# Designing a nanobody against a DUF1818 protein

The target is a bacterial DUF1818 domain-containing protein.

Target sequence: MERLIKSGVGWRIGWNPHAAEYKGLIGTDDWAIELTEAELNEFCRLLAQLADTMKQLTAELMDEEKIACEAESDLLWMEVEGYPHEYSLRFILNTGRCAEGKWNASAIPGLLQAARMLKVF

Starting nanobody sequence: DVQLVESGGGLVQPGGSLRLSCAASESKIKPYNIAWYRQGPGEQRELVAVILINGLIAYADSVKGRFTISRDNAKNMVYLLMSNLRPEDTAVYYCNRKKNDPWGQGTQVTVSS

The predicted pose of the binder on its target:
């Protein structure tokens, strides 16, 4: 598999299968963080889970109101906050590197679509 | 049908705590999404917190960091632990599966100094 970088305004996500340890990349226009394969997989999984949850909230549970939703695994903590159709994302690595980052709401649709298409298992 | 009954309300001082309970009736049906809502005097009913079937939890910004929702599946119970209560938290609190399902009686929470 070849190296893959997808990007849009305010977001980047990448996969390099030839890297020794840090095969994943996430970030914005201004910063990026290298991730292990496991960390990238969990980032993509939790992001999709959070996005699906925000859709469910609008459908059945609430009117247009501000809300925050968290998801966590052994590797990452992630939170979306804002309106169900317009929300920002924060993440924190729970591993020894102790990195964190934030994406503005405008970046989320593109980032989510790219993360779902990445299919890194 | 699942019937939900709210309890645990009362009068507390600002800064105090209460734990509300949402009890499912006799059936041991699979877990539902369960949400707490509140309606203050003269106000629209608003979402406070929700615990989803998949275990994810969401909170309204106004209560984030002060309220904790939890679920005990063995007892078919959902709890709302309210900490650091403020006068603006005064409301009738309801639990429900969906915003358009029938509403119960609710439980009154009054925060007064």
């Amino acid at each position: 598999m070849e190296r893959l970088i997808k990007s849009g305004v305010g977001w980047r996500i990448g996969w390099n299968p030839h890297a020794a340890e840090y095969k994943g990349l996430i970030g914005t226009d201004d910063w990026a963080i290298e991730l292990t394969e496991a960390e990238l997989n969990e980032f993509c999984r939790l992001l999709a889970q959070l996005a699906d949850t925000m859709k469910q909230l609008t459908a059945e549970l609430m009117d247009e109101e501000k809300i925050a939703c968290e998801a966590e695994s052994d590797l990452l903590w992630m939170e979306v906050e804002g309106y169900p159709h317009e929300y920002s994302l924060r993440f924190i690595l729970n591993t020894g590197r102790c990195a964190e980052g934030k994406w503005n709401a405008s970046a989320i649709p593109g980032l989510l679509q790219a993360a779902r298409m990445l299919k890194v298992f | 049908d699942v019937q939900l009954v709210e309890s645990g309300g009362g009068l507390v001082q600002p800064g105090g705590s209460l734990r509300l309970s949402c009890a499912a009736s006799e059936s041991k049906i699979k877990p539902y999404n369960i949400a707490w809502y509140r309606q203050g005097p003269g106000e629209q009913r608003e979402l406070v917190a929700v615990i989803l079937i998949n275990g994810l939890i969401a909170y309204a910004d106004s209560v984030k960091g002060r309220f904790t929702i939890s679920r005990d599946n063995a007892k078919n119970m959902v709890y709302l632990l309210m900490s650091n209560l403020r006068p603006e938290d005064t409301a009738v609190y309801y639990c429900n599966r969906k915003k358009n399902d029938p509403w119960g009686q609710g439980t009154q929470v009054t925060v007064s100094s």

Every structure and binding outcome here is a computed prediction, not a measurement.

## CDR2 and CDR3

Round 1. What do L52F/I57L/R97K, two swaps in CDR2 and one in CDR3, do to the starting nanobody?

Result: Computed binding goes up sharply, and this design becomes the parent, the best so far and the base for further swaps. Binder L52 rested against T53 in a target helix; the larger F52 ring also reaches target L57 and L61. The binder's new L57 forms a backbone hydrogen bond with E70 in a target strand, while K97, like the arginine before it, only grazes target L61. Greater hydrophobic coverage and better strand pairing may both help, but their shares cannot be separated.

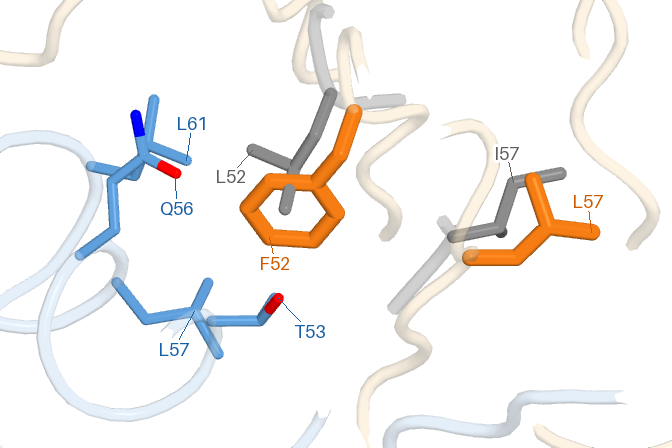
L52F and I57L beside target T53, Q56, L57 and L61, with old side chains in gray, new ones in orange and target residues in blue. Dashes in these pictures mark polar contacts in a single prediction; some don't hold up in repeat predictions, and the text doesn't count them.

Round 2. How does the parent respond to F52W/L56Y/L57I in CDR2?

Result: Computed binding goes down steeply, and the parent stays. In the parent, binder L56 lies between the target's helix (Q49, L50, T53) and strand (C69, A71). The variant cannot be placed reliably, so its contacts are unknown. Bulkier rings at 52 and 56 may crowd the site, though the return to isoleucine at 57 could also matter.

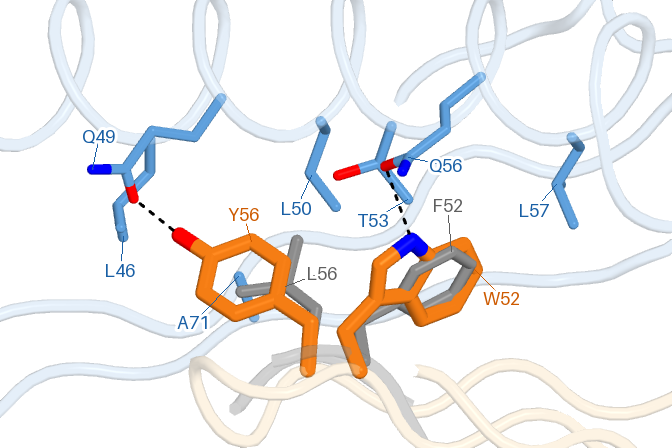
L56Y and F52W with target L46, Q49, L50, T53, Q56, L57 and A71.

Round 3. What happens when K98L removes a positive charge from CDR3?

Result: Computed binding holds about level, and the swap is not kept. Binder K98 only brushed target E60 and L61, whereas L98 settles against E60. Nearby, framework Y37 moves its hydrogen bond from the target's L61 backbone to E60, and binder L47 takes over from V50 against target L61. This looks like an even trade of contacts.

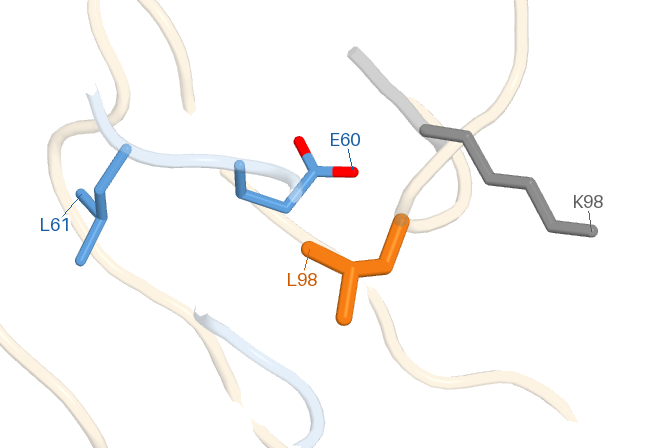
K98L next to target E60 and L61.

Round 4. What comes of L56Y/L57P/A58M, at consecutive CDR2 positions?

Result: The parent is retained, as computed binding goes far down. Its L57 pairs with the backbone of target E70, and its small A58 fits against target I67 and C69. Proline lacks the backbone NH used in strand pairing, and tyrosine and methionine need more room. Any of these could be responsible, but the variant has no dependable bound structure to check.

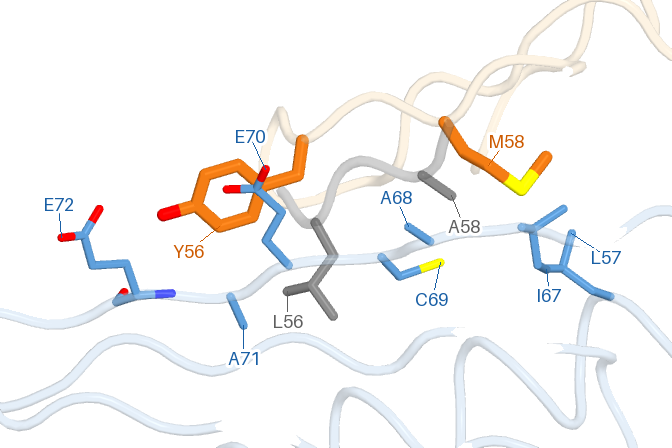
L56Y and A58M with target L57 and the stretch from I67 to E72.

Round 5. How does the design fare with L56F/A58G in CDR2 and K99G in CDR3?

Result: Computed binding goes down a long way, and none of the swaps is kept. Binder F56 retains target Q49, L50 and A71 but loses T53 and C69, and G58 lacks the methyl group that met target I67 and C69. G99 gives up the lysine's packing against target L61 and M62 and its salt bridge to D63. Poorer packing and the flexibility of glycine are plausible causes, with no single swap isolated.

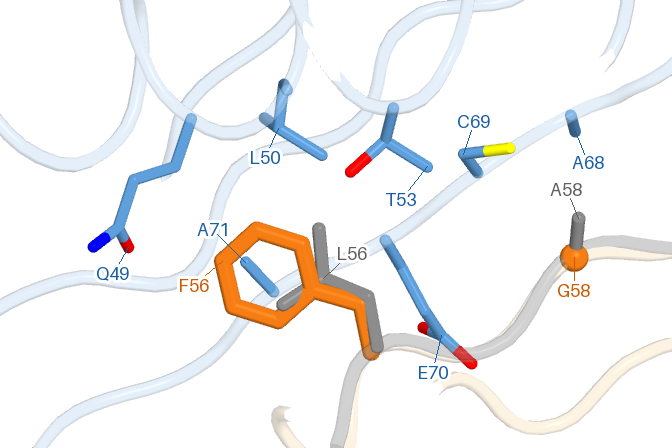
L56F and A58G among target Q49, L50, T53, A68, C69, E70 and A71.

## CDR2 along the target's helix and strand

Round 6. What does Y59D, an acid in place of an aromatic ring, do?

Result: Computed binding is essentially unchanged, so Y59 stays. Either residue forms a backbone hydrogen bond with target A68. That bond does not use the side chain, which probably explains why such a different residue is tolerated.

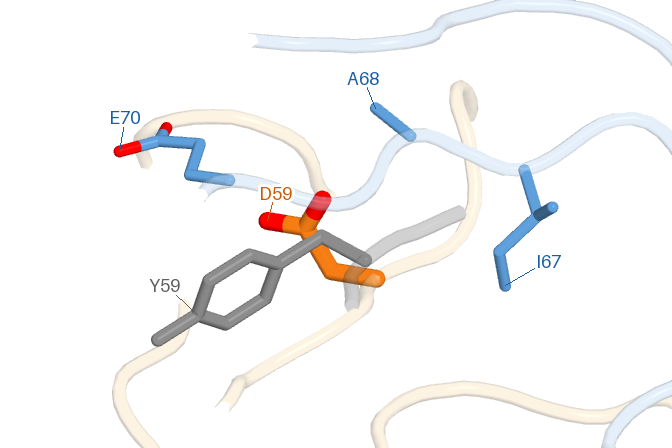
Y59D beside target I67, A68 and E70.

Round 7. What is the effect of V50L, which adds one carbon to the side chain?

Result: Computed binding goes down sharply, and the parent keeps its valine. Binder V50 sat against target L61, but the leucine only skims target L57. Binder F52 also loses target L61, and K99 loses its salt bridge to target D63. The longer, differently branched side chain seems to fit poorly and unsettle its neighbours, despite being hydrophobic too.

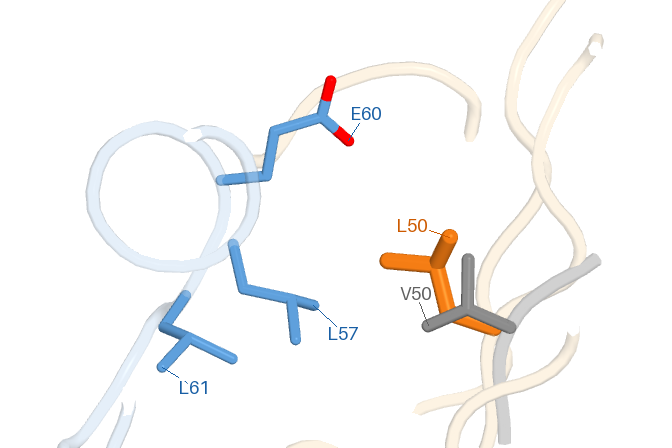
V50L near target L57, E60 and L61.

Round 8. What follows from L56I, which moves the side chain's branch point?

Result: Computed binding goes up, and I56 joins the parent. It keeps the leucine's contacts with target Q49, L50, T53 and A71 and gives up C69. Binder F52 gains target Q56, while N54 loses its hydrogen bond to target T53. The contacts alone do not explain the gain, though isoleucine's preference for an extended backbone may suit this strand-pairing segment.

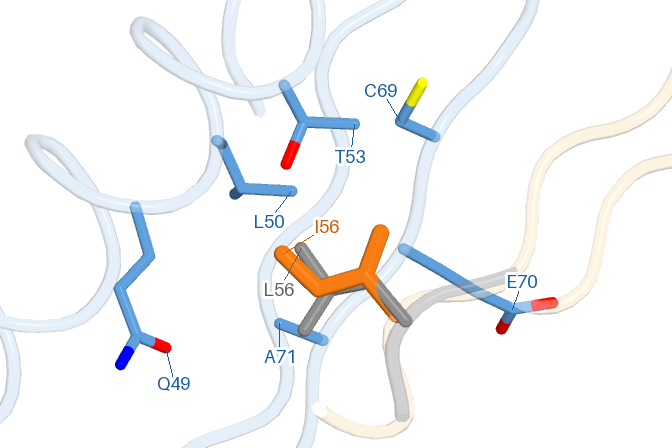
L56I among target Q49, L50, T53, C69, E70 and A71.

Round 9. How does the parent take N54D/L57Y/Y59E?

Result: With these swaps computed binding goes down, and they are dropped. Binder N54 hardly met the target, whereas D54 hydrogen-bonds to target Q49, and Y57 adds a hydrogen bond to target E70 on top of the existing pairing. E59 keeps the backbone bond to target A68 but brings negative charge close to E70. That repulsion, or the cost of stripping water from polar groups, may outweigh the new bonds.

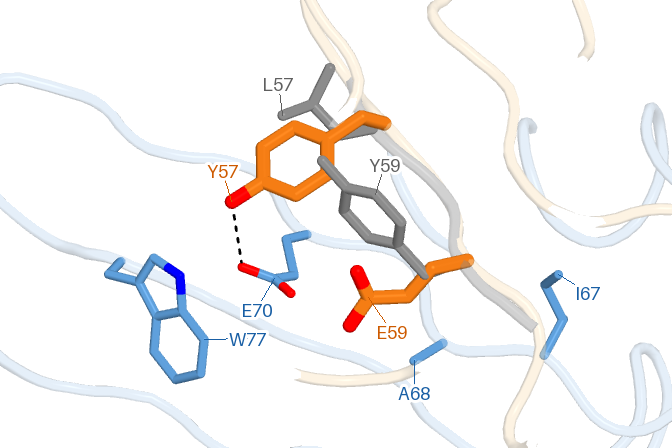
L57Y and Y59E with target I67, A68, E70 and W77.

## Across the CDR loops

Round 10. What happens with A35L/V50N/K99H, one swap in each CDR?

Result: Computed binding goes down heavily, leaving the parent in place. Binder L35 reaches target E60, where alanine made little contact, but polar N50 loses the valine's contact with target L61. H99 holds on to target E60 while giving up L61, M62 and the D63 salt bridge. Round 7 makes position 50 a suspect, although the other swaps may contribute.

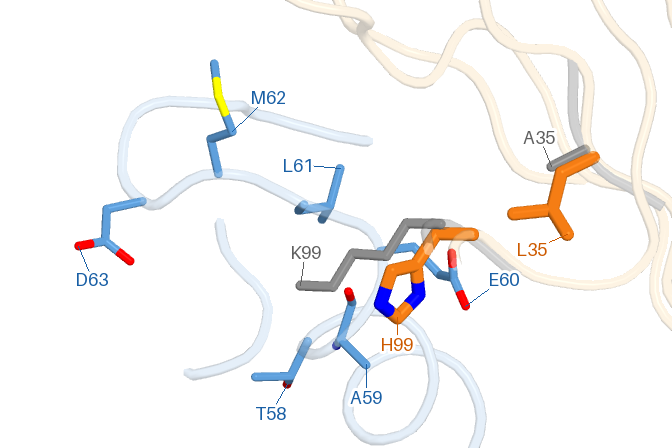
K99H and A35L beside the target stretch from T58 to D63.

Round 11. What do the CDR2 swaps F52E/I56A/Y59W bring?

Result: Computed binding goes far down, and the parent stands. Binder E52 hydrogen-bonds to target T53 but loses the ring's reach to Q56, L57 and L61. A56 scarcely meets the surface that isoleucine covered, while W59 preserves the backbone bond to target A68. Lost hydrophobic packing at 52 and 56 is the likeliest explanation.

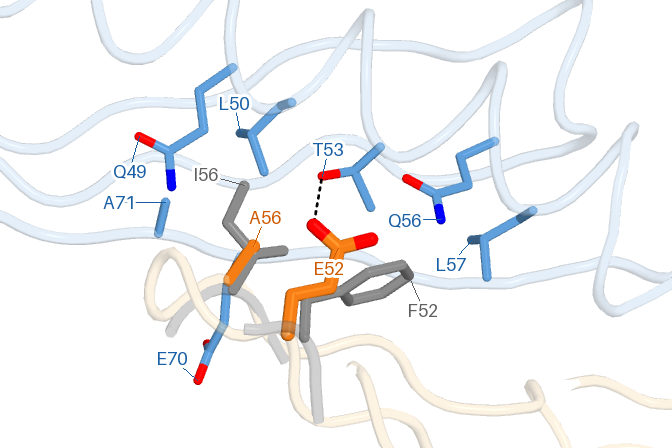
I56A and F52E with target Q49, L50, T53, Q56, L57, E70 and A71.

Round 12. How does N54D/K99G, spanning CDR2 and CDR3, compare with the parent?

Result: Computed binding stays about the same, and neither swap is adopted. Binder position 54 remains at the fringe of the interface. G99 loses the lysine's contacts with target E60 through D63, while framework D61 gains a backbone hydrogen bond with target K66. The K99 salt bridge thus appears dispensable, or at least replaceable.

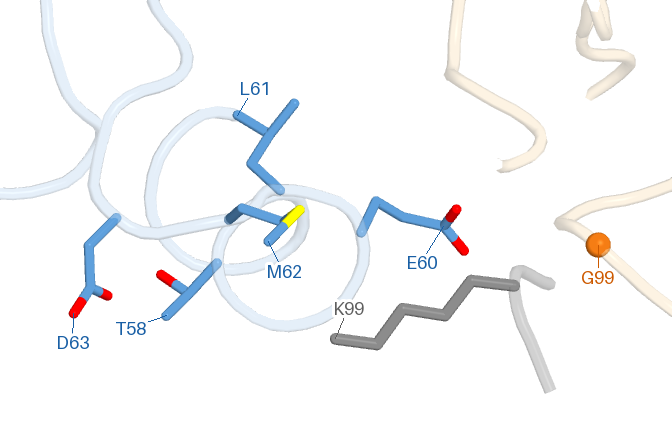
K99G near target T58, E60, L61, M62 and D63.

Round 13. What does I56V, which removes one carbon in CDR2, change?

Result: There is little movement in computed binding, and I56 remains. Valine still meets target Q49, L50 and T53 but no longer reaches A71. A branched aliphatic side chain against the helix appears to supply most of what this position needs.

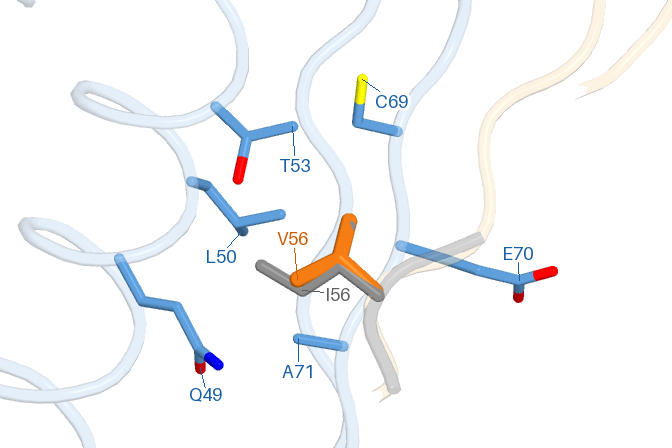
I56V among target Q49, L50, T53, C69, E70 and A71.

Round 14. What happens when K30S/K98L replaces lysines in CDR1 and CDR3?

Result: Computed binding goes up, and both swaps enter the parent. Binder L98 rests against target E60, which the lysine only brushed. As in round 3, binder Y37 turns to target E60 and L47 to target L61; this time binder D61 also gains a backbone bond with target K66. Position 30 has no lasting target contact before or after. K98L alone was neutral in an earlier parent, so the gain may depend on K30S or on the combination, and the contacts do not settle which.

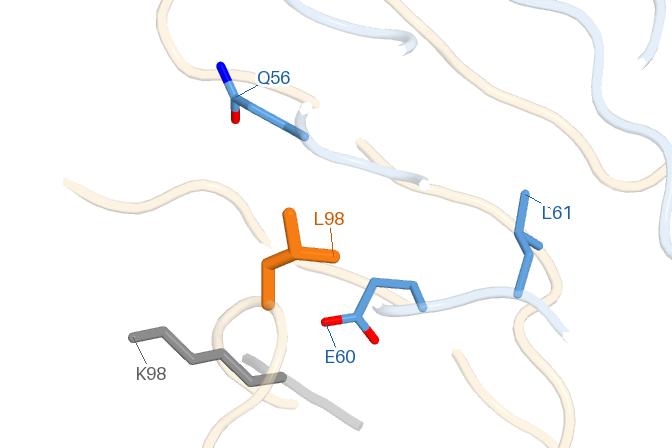
K98L with target Q56, E60 and L61.

Round 15. How does the design respond to I56D/L57I in CDR2 with K99Y in CDR3?

Result: Computed binding goes down steeply, and the swaps are discarded. The parent's I56 covers a largely nonpolar patch, its L57 pairs with target E70 and its K99 lies against target E60. No reliable bound arrangement emerges for the variant. Burying a charge at 56 would be expected to cost binding, but this round cannot single it out.

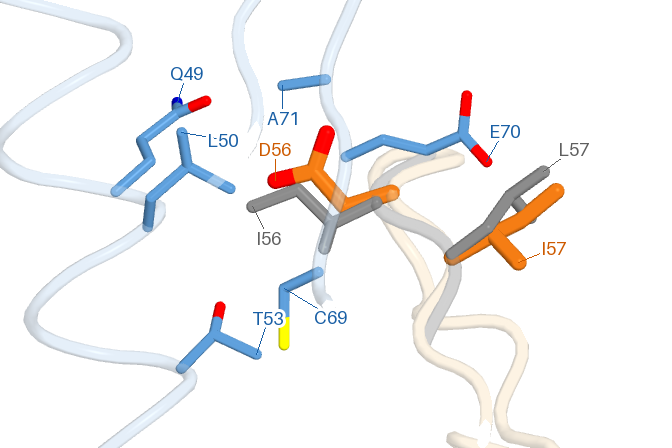
I56D and L57I, with the variant laid onto the parent's pose, beside target Q49, L50, T53, C69, E70 and A71.

Round 16. What comes of I56Y/L98R, a ring in CDR2 and a positive charge in CDR3?

Result: The parent stays, since computed binding goes down by a wide margin. Binder Y56 gains a hydrogen bond to target Q49 but loses T53. R98 gives up the leucine's packing against target E60, and binder Y37 and L47 revert to their earlier partners. Every variant so far with a ring at 56 has fared badly, suggesting a shape mismatch, although each carried other swaps.

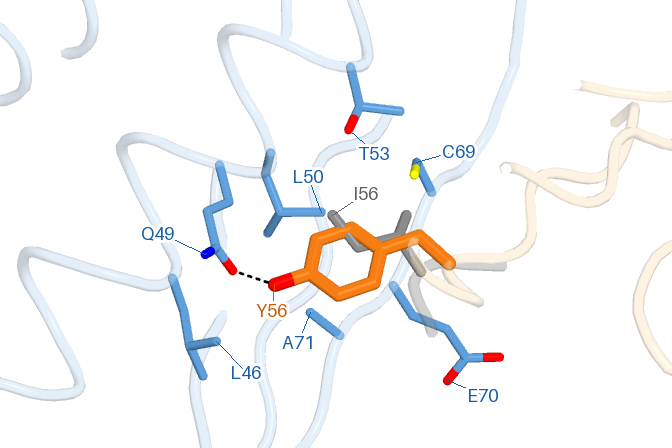
I56Y among target L46, Q49, L50, T53, C69, E70 and A71.

## CDR2 side chains facing the helix

Round 17. What is the effect of V50I/F52I/I56D?

Result: Computed binding goes down sharply, and nothing is carried forward. Binder I50 now presses against target L57, which valine only grazed, but I52 loses that residue and keeps just T53. D56 forms hydrogen bonds with target Q49 and T53 and loses A71. These bonds probably cannot repay the cost of placing a charge beside target L50, and the changes at 50 and 52 may add to the loss.

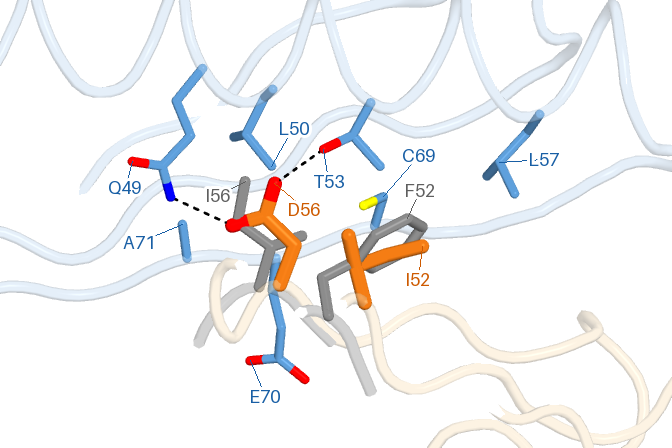
I56D and F52I with target Q49, L50, T53, L57, C69, E70 and A71.

Round 18. What does F52A do on its own?

Result: Computed binding goes down, and F52 is retained. The binder's ring lay against target T53 and L57, whereas alanine makes no persistent contact. With no other swap involved, this supports the inference that the ring's coverage of the helix contributes to predicted binding.

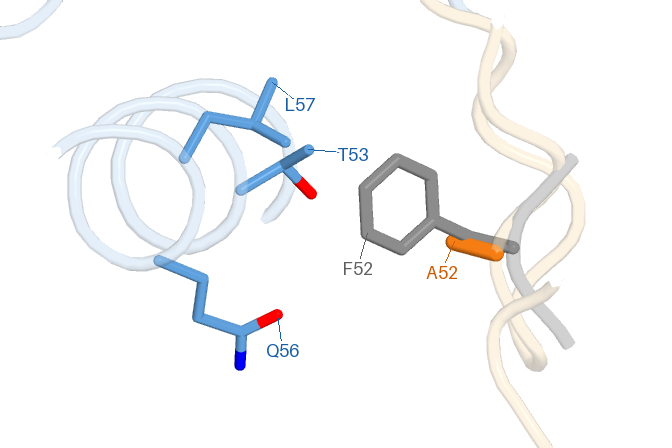
F52A beside target T53, Q56 and L57.

## The whole interface

The best design is the parent from round 14. It carries K30S/L52F/L56I/I57L/R97K/K98L, its interface is confidently predicted, and its computed binding is far above that of the start.

Final nanobody sequence: DVQLVESGGGLVQPGGSLRLSCAASESKISPYNIAWYRQGPGEQRELVAVIFINGILAYADSVKGRFTISRDNAKNMVYLLMSNLRPEDTAVYYCNKLKNDPWGQGTQVTVSS

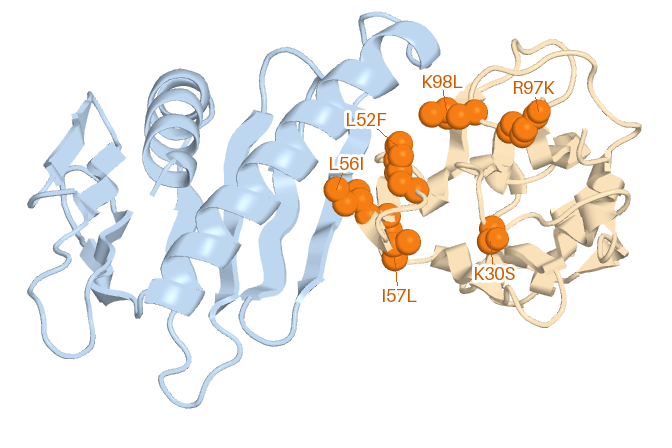
The whole final complex, with the target in pale blue, the binder in pale orange and side chains that differ from the start as orange spheres.

The predictions favor a binder that lays hydrophobic CDR2 side chains against the target's helix while pairing its backbone with the neighbouring strand. Phenylalanine is the preferred residue among those tried at binder position 52, covering target T53 and L57. Position 56 does best with isoleucine or valine against target Q49, L50 and T53. Position 50 favors valine, and alanine is the safest choice at 58, although its replacements were tried only alongside other swaps.

Along the strand, binder positions 57, 59 and 61 make backbone hydrogen bonds with target E70, A68 and K66, respectively. Leucine serves at 57, and 59 accepts tyrosine or aspartate. Framework K64 adds salt bridges to target E79 and E81, binder Y37 and L98 meet target E60, and binder L47 covers target L61, though the framework residues were never varied.

The predictions argue against leucine at binder position 50 and alanine at 52. On the weaker evidence of combined swaps, they also disfavor rings, acids or alanine at 56, an acid at 52, proline at 57 and a glutamate close to target E70. Above all, they favor preserving snug nonpolar packing over trading it for extra side-chain hydrogen bonds.